Mutating a nanobody against a bacterial four helix bundle protein

The target is a four helix bundle protein from bacteria, or possibly one domain of it: MSKIINHQDLEVYQLAFVNAMEIFNLSNNFPRSELYSLTDQIRRSSRSVCANLAEAFRKRRYRKAFIAKLSDAESEAAETQVWLDFAFNCNYIDENTKDYLHLQYNFIIGKLVNMINNSDKWSL

The binder is a nanobody (VHH) of 123 residues, which starts as: EVKLVESGGGLVQPGGSLRLSCAASGGSVSDYFNGWYRQTPGKQRDLVADINILGIINYGDSVKGRFTISRDNTKNTVYLQMNSLKPEDTAVYYCARRKPLTPRRPGISVIYWGQGTQVTVSS

Predicted structure:
């Protein structure tokens, strides 16, 4: 396991980043009428998982702030799953795509919950 | 263009071990998301394990701690080591491979599936 010096070293960050890029590329196929609605929302939420993780990492000396930012990241991951449901039900993506990305965000959520439950190990 | 061939399935006693292999022709294993799925009759395929292009591994809850996914770039092969097998692990196991999306290919990539290999865990 690599040393954890920066937020980029976190496995959950790397997983979130890869999936945010998948969502960016996926949402390029959404109708232009969604550009400032579903497309904007799903890109914002998926990217916010990464941003909140970076913020959490920088706040880890403050245990409550660390947990709060991880909880924010968890919420943004769940929100991304909501937008994936809409994308599927609007027929912008197929069921296999929706199921795959849902599962990836479940893994992200699980890793975030694990960090929250083990916050003592991350506090400085 | 990608062909996947699973091997290593069979009949095994509870508590036993099996190692599944997924040999690929076409494309390098490190350029794809790779995974193992399993399916029992009348049910959807469930994720067993996956490994992304960065080497990050995820397991289904029911197999975590018992199964290990790995890849060998030189053999273009993905493995699933299955330990402490239980009757509920009985299924057809499929390997799958999907290419990451790019700006020039923004739609989801086609998922390539192997033919499946039967794993049966019974006394």
């Amino acid at each position: 396991m690599s040393k954890i010096i920066n937020h980029q070293d976190l496995e959950v960050y790397q997983l979130a980043f890869v999936n945010a890029m998948e969502i960016f590329n996926l949402s390029n196929n959404f109708p232009r009428s969604e550009l400032y609605s579903l497309t904007d929302q799903i890109r914002r939420s998926s990217r916010s998982v990464c941003a909140n993780l970076a913020e959490a990492f920088r706040k880890r000396r403050y245990r409550k702030a660390f947990i709060a930012k991880l909880s924010d990241a968890e919420s943004e991951a769940a929100e991304t799953q909501v937008w994936l449901d809409f994308a599927f039900n609007c027929n912008y993506i197929d069921e296999n795509t929706k199921d795959y990305l849902h599962l990836q965000y479940n893994f992200i959520i699980g890793k975030l919950v694990n960090m929250i439950n083990n916050s003592d190990k991350w506090s400085l | 263009e990608v062909k996947l061939v699973e091997s290593g399935g069979g009949l095994v006693q509870p508590g036993g071990s099996l190692r599944l292999s997924c040999a690929a022709s076409g494309g390098s294993v490190s350029d794809y998301f790779n995974g193992w799925y399993r399916q029992t009759p009348g049910k959807q395929r469930d994720l067993v394990a996956d490994i992304n292009i960065l080497g990050i591994i995820n397991y289904g809850d029911s197999v975590k701690g018992r199964f290990t996914i790995s890849r060998d770039n030189t053999k273009n092969t993905v493995y699933l080591q299955m330990n402490s097998l239980k009757p509920e692990d009985t299924a057809v196991y499929y390997c799958a491979r999907r290419k990451p999306l790019t700006p020039r290919r923004p739609g989801i990539s086609v998922i390539y599936w192997g033919q499946g290999t039967q794993v049966t865990v019974s006394s």

Residues are numbered sequentially along each chain, not by an antibody numbering scheme. All structures and outcomes here come from computation, and none from measurement.

The site is mostly helical and draws on two stretches of the target, one around V18 and E22 and the other around Y100, Q104 and F107. In the starting design, binder F33 in CDR1 rests against target V18, E22 and Y100, while the framework residue L47 lies against target L103 and F107. From CDR2, D50 hydrogen bonds to target Q104, L54 meets target V18, I56 covers target Q14 and L15, and N58 leans on target F107.

From CDR3, R98 forms a salt bridge with target E22 and lies along target Y100. Binder L101 nestles among target E22, N25 and L26, with backbone hydrogen bonds to E22 and N25. Binder P106 and I111 touch target N29 and N96, respectively. Each variant is made from the baseline, meaning the best design so far, and is compared with it.

1. What happens with N58→L, which replaces the CDR2 asparagine resting on target F107? Computed binding goes down, and the starting design remains the baseline. The variant cannot be placed on the target with confidence, so its contacts are unknown. Leucine might seem a natural partner for an aromatic ring, but the result suggests that the polar amide of asparagine matters here, perhaps for the local shape of the binder.

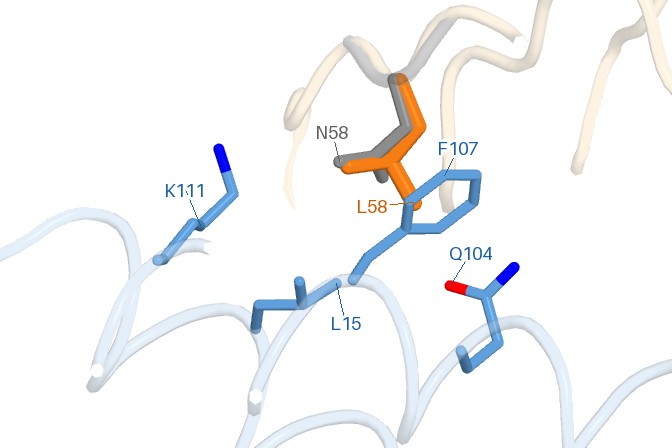
N58→L is overlaid on the earlier design's pose, with the old side chain in gray, the new one in orange, and target L15, Q104, F107 and K111 in blue. The close-ups each come from a single predicted structure, whose polar contacts are dashed; the text goes by what most predictions agree on, which may be fewer bonds.

2. Binder I57 in CDR2 only grazes target K111, so what does I57→T do? It is predicted to boost binding greatly, and this variant becomes the baseline. T57 makes a backbone hydrogen bond to K111, and elsewhere binder R98 gains a hydrogen bond to target Y100. Because the bond to K111 involves the backbone, the smaller, more polar side chain may help by letting CDR2 settle against the helix.

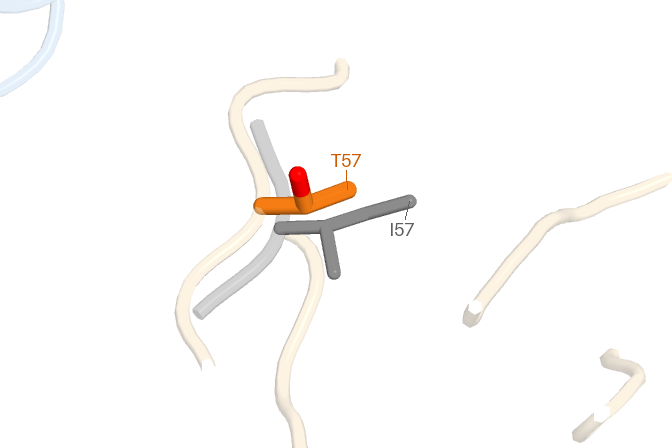
I57→T is shown with no target residue close enough to be drawn.

3. How does F33→I/T57→Y/P106→M fare, given that binder F33 touches target V18 and E22, T57 bonds to target K111, and P106 meets target N29? Predicted affinity decreases sharply, and the baseline stands. No reliable model of the complex emerges. Losing an aromatic ring in CDR1, adding bulk in CDR2 and removing a rigid proline from CDR3 could each do harm, but their effects cannot be separated.

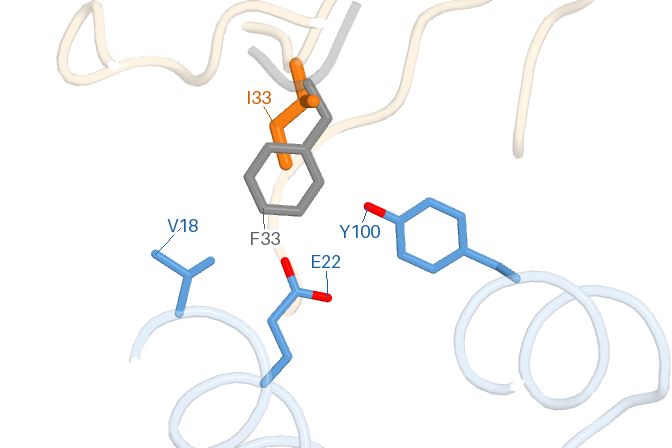
F33→I is shown with target V18, E22 and Y100.

4. What follows from S109→I, at a CDR3 serine that has no lasting contact with the target? The mutation is predicted to be very damaging and is not kept. The binder's position becomes uncertain, leaving no contacts to explain the result. One possibility is that a bulkier, beta-branched side chain changes how CDR3 folds in this sequence.

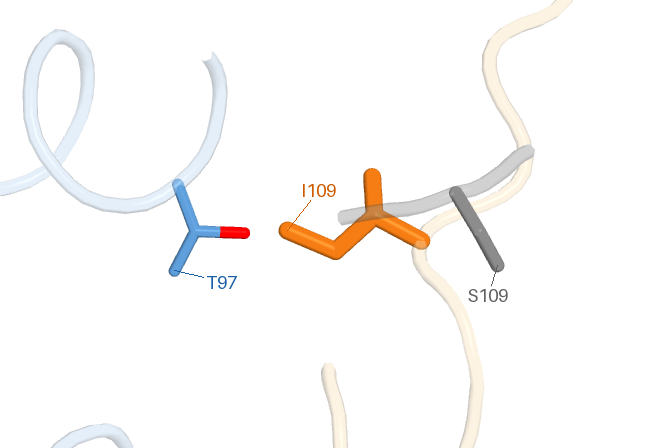
S109→I is laid onto the earlier design's pose, beside target T97.

5. Binder F33 lies against target V18 and E22, so what comes of giving its ring a hydroxyl with F33→Y? By the model, the variant is far less likely to bind, and phenylalanine stays. Y33 keeps those contacts, reaches target Y100 and hydrogen bonds to E22. However, binder R98 loses its hydrogen bond to Y100, and binder I108 no longer rests on target T97. The hydroxyl may unsettle CDR3, which also engages E22, so a new hydrogen bond need not be a net gain.

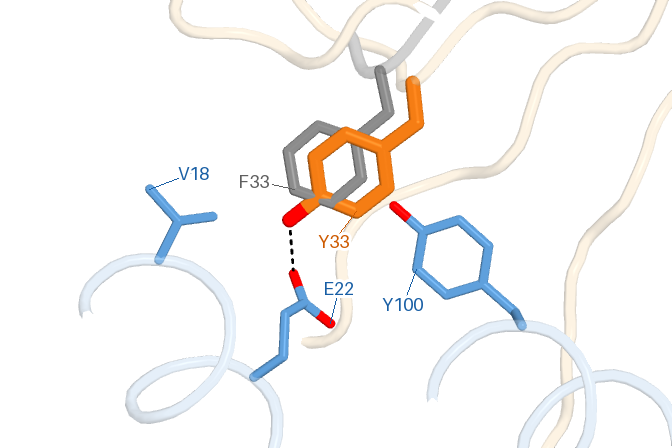
F33→Y appears alongside target V18, E22 and Y100.

6. What is the effect of N58→Q, which lengthens the CDR2 amide that sits on target F107? Computed binding goes down steeply, and the baseline is unchanged. Q58 still lies against F107, so the contacts do not account for the drop. Since leucine keeps roughly the size of asparagine and glutamine keeps its amide, the position may need both features together.

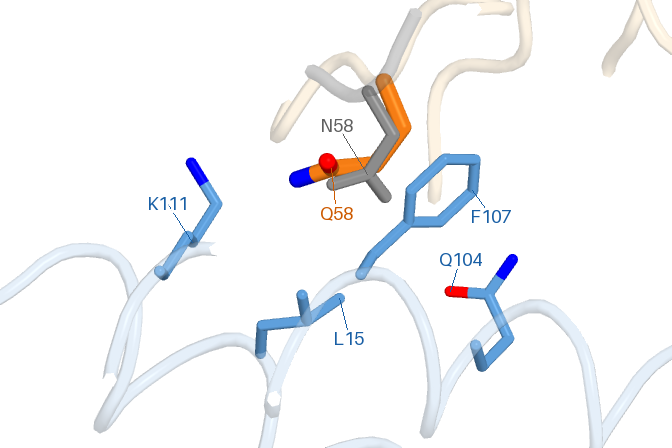
N58→Q is shown among target L15, Q104, F107 and K111.

7. Binder D50 hydrogen bonds to target Q104, P100 brushes target E22, and I108 touches target T97 and Y100 with a backbone hydrogen bond to T97, so what does D50→E/P100→L/I108→V do? The combination is predicted to diminish binding severely and is set aside. It yields no trustworthy bound structure. A longer acid in CDR2 might miss Q104, or the CDR3 mutations might loosen that loop, but no single mutation can be blamed.

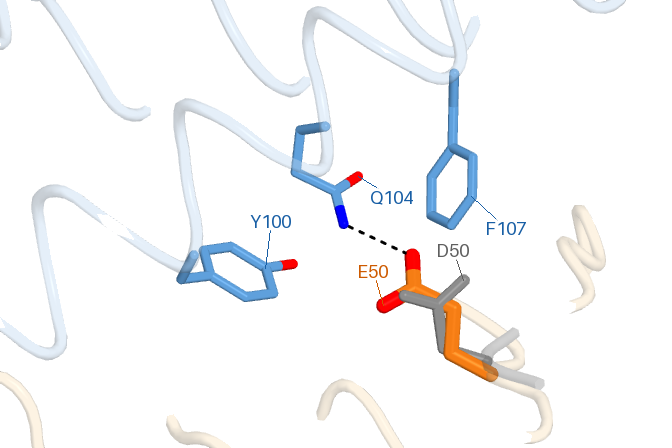
D50→E is shown with target Y100, Q104 and F107.

8. What results from F33→P/P103→S/P106→S, where binder F33 meets target V18 and E22, P103 skims target N25 and N28, and P106 rests on target N29? Predicted affinity decreases by a wide margin, so none of these mutations is carried forward. The model settles on no dependable arrangement. Proline is unlikely to fill the space of the F33 ring, and serines may make CDR3 more flexible, though the share of each is unknown.

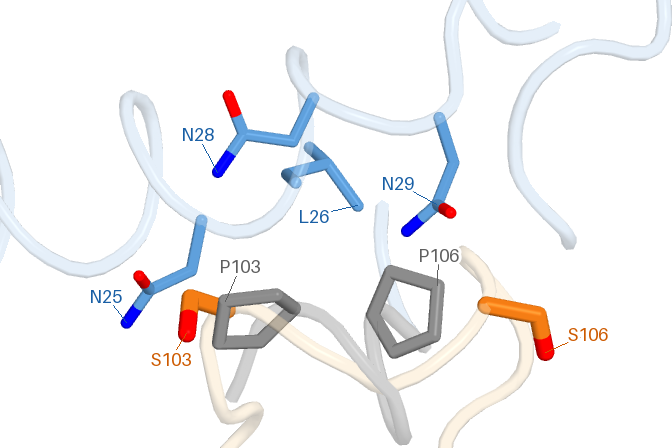
P103→S and P106→S are shown with target N25, L26, N28 and N29.

9. How does the design respond to I56→V, which shortens the CDR2 side chain lying against target E11, Q14 and L15? Computed binding goes up, and the baseline now carries V56 along with T57. Valine keeps only the contact with E11, so the gain is not explained by added contacts. It retains the beta branch of isoleucine with less bulk, which may let CDR2 sit more comfortably on the helix.

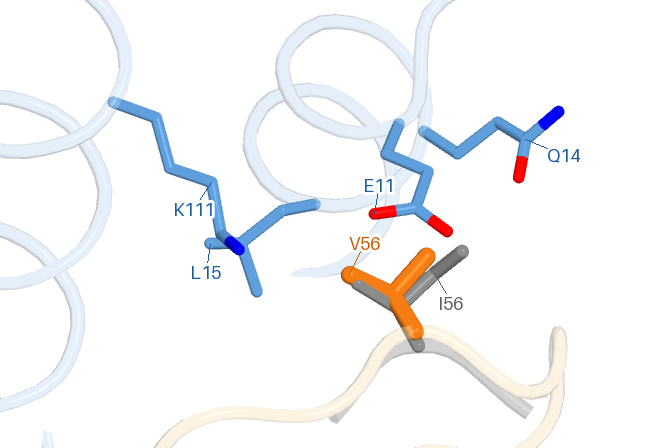
I56→V appears with target E11, Q14, L15 and K111.

10. Binder R105 in CDR3 has no stable partner on the target, so what happens with R105→S? The variant is much less likely to bind, by the model, and the baseline keeps its arginine. S105 does form a backbone hydrogen bond to target N29, which leaves the loss unexplained by contacts. Removing a long, positively charged side chain may alter the shape or charge balance of the loop in this sequence.

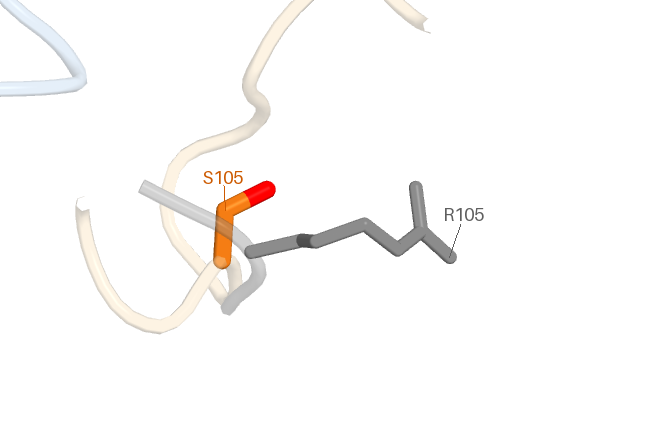
R105→S is shown with no target residue near enough to appear.

11. What does S109→I do now that the baseline carries V56, with binder S109 still making no consistent target contact? It is again predicted to diminish binding greatly, and the baseline holds. As in variant 4, the complex cannot be modelled with confidence. Shortening a CDR2 side chain apparently does nothing to help CDR3 accommodate the isoleucine.

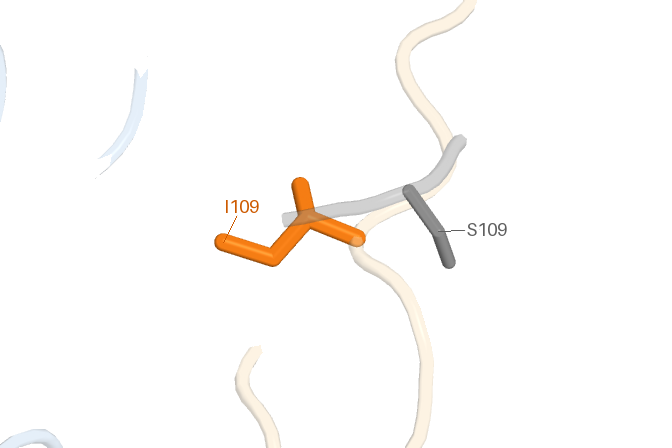
S109→I is overlaid on the earlier design's pose, with no target residue within drawing range.

12. What comes of Y59→N, which removes a CDR2 ring that only lightly touches target F107? The mutation is predicted to be tolerated, with computed binding about level, and the baseline keeps Y59. N59 brushes F107 just as lightly. In CDR3, binder P103 and I108 gain backbone hydrogen bonds to target N29 and T97, respectively, while binder L101 loses its bond to target N25. The ring probably contributes little, and the shifts in CDR3 may roughly cancel.

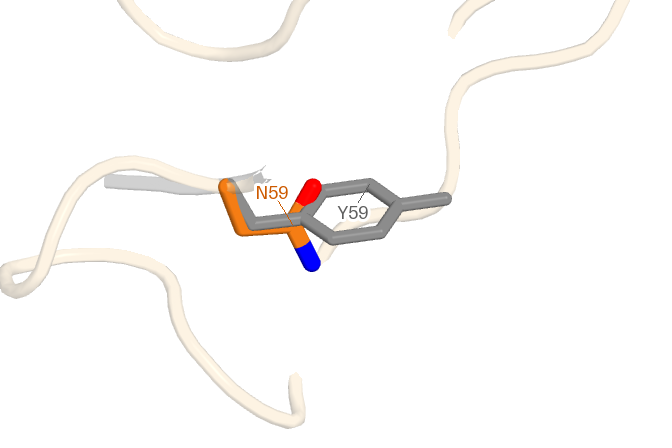
Y59→N is shown without target residues, as none is close enough to draw.

13. Binder D50 hydrogen bonds to target Q104, so how does reversing its charge with D50→R turn out? A large decrease in predicted affinity follows, and aspartate is retained. No convincing placement of the binder is found. Arginine is much longer, and its side chain donates hydrogen bonds where aspartate accepts them, so it probably cannot reproduce the fit against Q104.

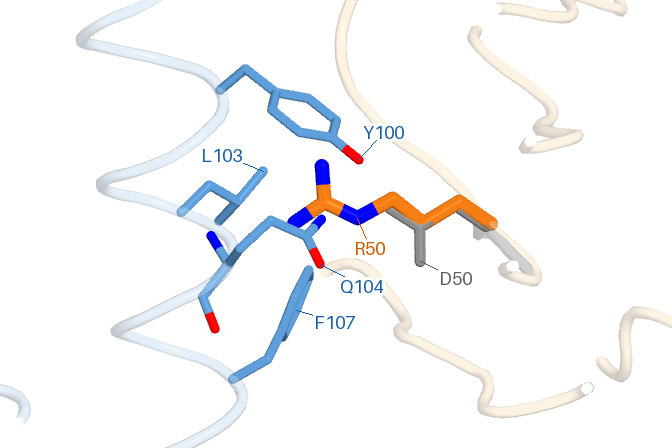
D50→R is laid onto the earlier design's pose, with target Y100, L103, Q104 and F107.

14. How does F33→Y fare on the baseline with V56, where binder F33 still rests on target V18 and E22? Once more it is predicted to be highly damaging and is dropped. Y33 keeps those contacts, this time without a hydrogen bond to E22, and binder I108 picks up a contact with target D94. The CDR3 losses of variant 5 do not recur, so they cannot be the general explanation. A cost of partly burying the hydroxyl would fit both results, though the contacts do not establish it.

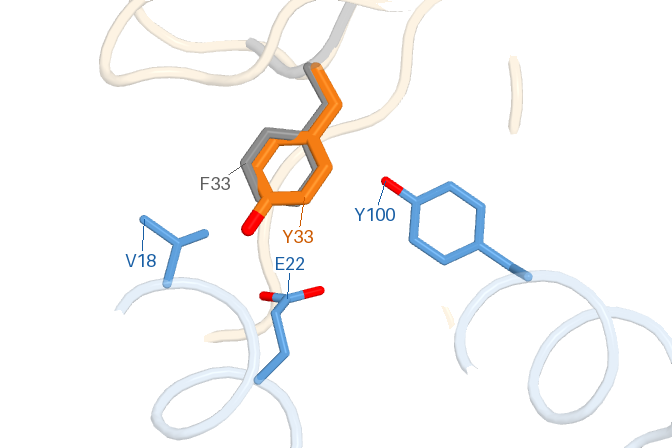
F33→Y is shown next to target V18, E22 and Y100.

15. What happens when D50→T puts a small neutral residue in place of the CDR2 partner of target Q104? Computed binding goes down markedly, leaving the baseline as it is. T50 makes no bond to Q104 and only grazes target F107, and binder T57 loses its backbone hydrogen bond to target K111. Together with the other variants at this position, this suggests that the reach and carboxylate of aspartate help hold CDR2 in place.

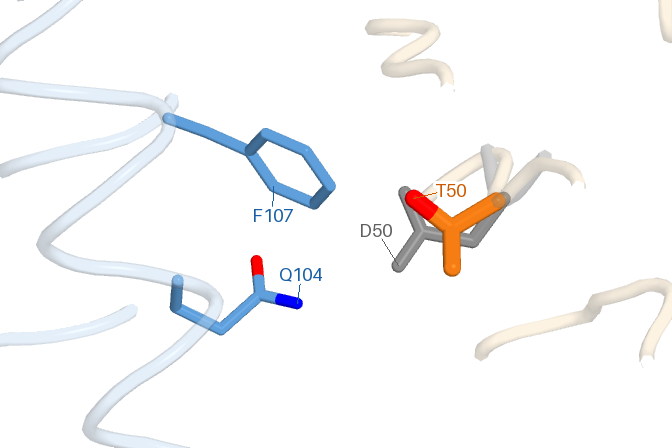
D50→T appears beside target Q104 and F107.

16. What is the outcome of R105→S/S109→I/V110→K, at CDR3 positions that all lack a persistent target contact? The combination is predicted to be advantageous and becomes the baseline. S105 makes a backbone hydrogen bond to target N29. I109 makes one to target T97 and fits against target T97, Y100 and L101, while binder I111 gains contact with Y100. K110 has no steady partner. R105→S and S109→I each lower computed binding when made alone on the same baseline, so their effects depend on context. Lysine may restore the charge lost at position 105 or favor a loop shape that turns I109 toward the target, but V110→K is never tested alone and cannot take the credit.

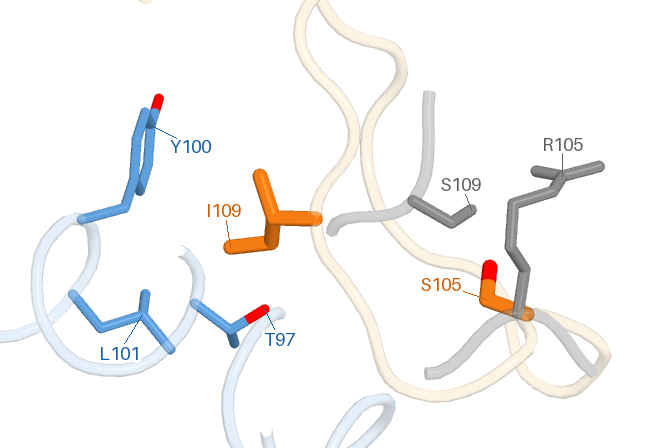
S109→I and R105→S are shown with target T97, Y100 and L101, with the old binder laid onto the new pose.

The best design overall is variant 16, which carries I56→V/I57→T/R105→S/S109→I/V110→K relative to the start. Its interface is modelled with confidence, and its predicted binding is far above that of the starting design. Its sequence is: EVKLVESGGGLVQPGGSLRLSCAASGGSVSDYFNGWYRQTPGKQRDLVADINILGVTNYGDSVKGRFTISRDNTKNTVYLQMNSLKPEDTAVYYCARRKPLTPRSPGIIKIYWGQGTQVTVSS

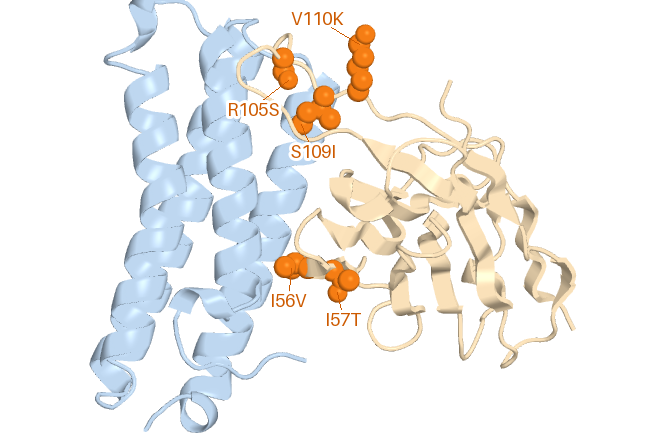
The whole final complex is shown with the target in pale blue, the binder in pale orange, and the side chains that differ from the start as orange spheres.

Against this target, the predictions favor a binder that combines hydrophobic packing with closely fitted polar contacts. In CDR1 they favor phenylalanine at position 33, against target V18 and E22. In CDR2 they favor compact residues: aspartate at 50 for target Q104, valine at 56 near target Q14, threonine at 57 with its backbone bond to target K111, and asparagine at 58 on target F107. Position 59 tolerates either tyrosine or asparagine. The binder leucines L47, L54 and L101 and the salt bridge from R98 to target E22 also carry the modelled interface, although no variant tests them.

In CDR3, the predictions favor S105, I109 and K110 as a set, which places a hydrophobic side chain on target T97, Y100 and L101. They argue against introducing S105 or I109 alone, adding a hydroxyl to F33, replacing D50 with arginine or threonine, and exchanging N58 for leucine or glutamine. Variants that remove CDR3 prolines also fare poorly in the model, though always alongside other mutations that could be responsible.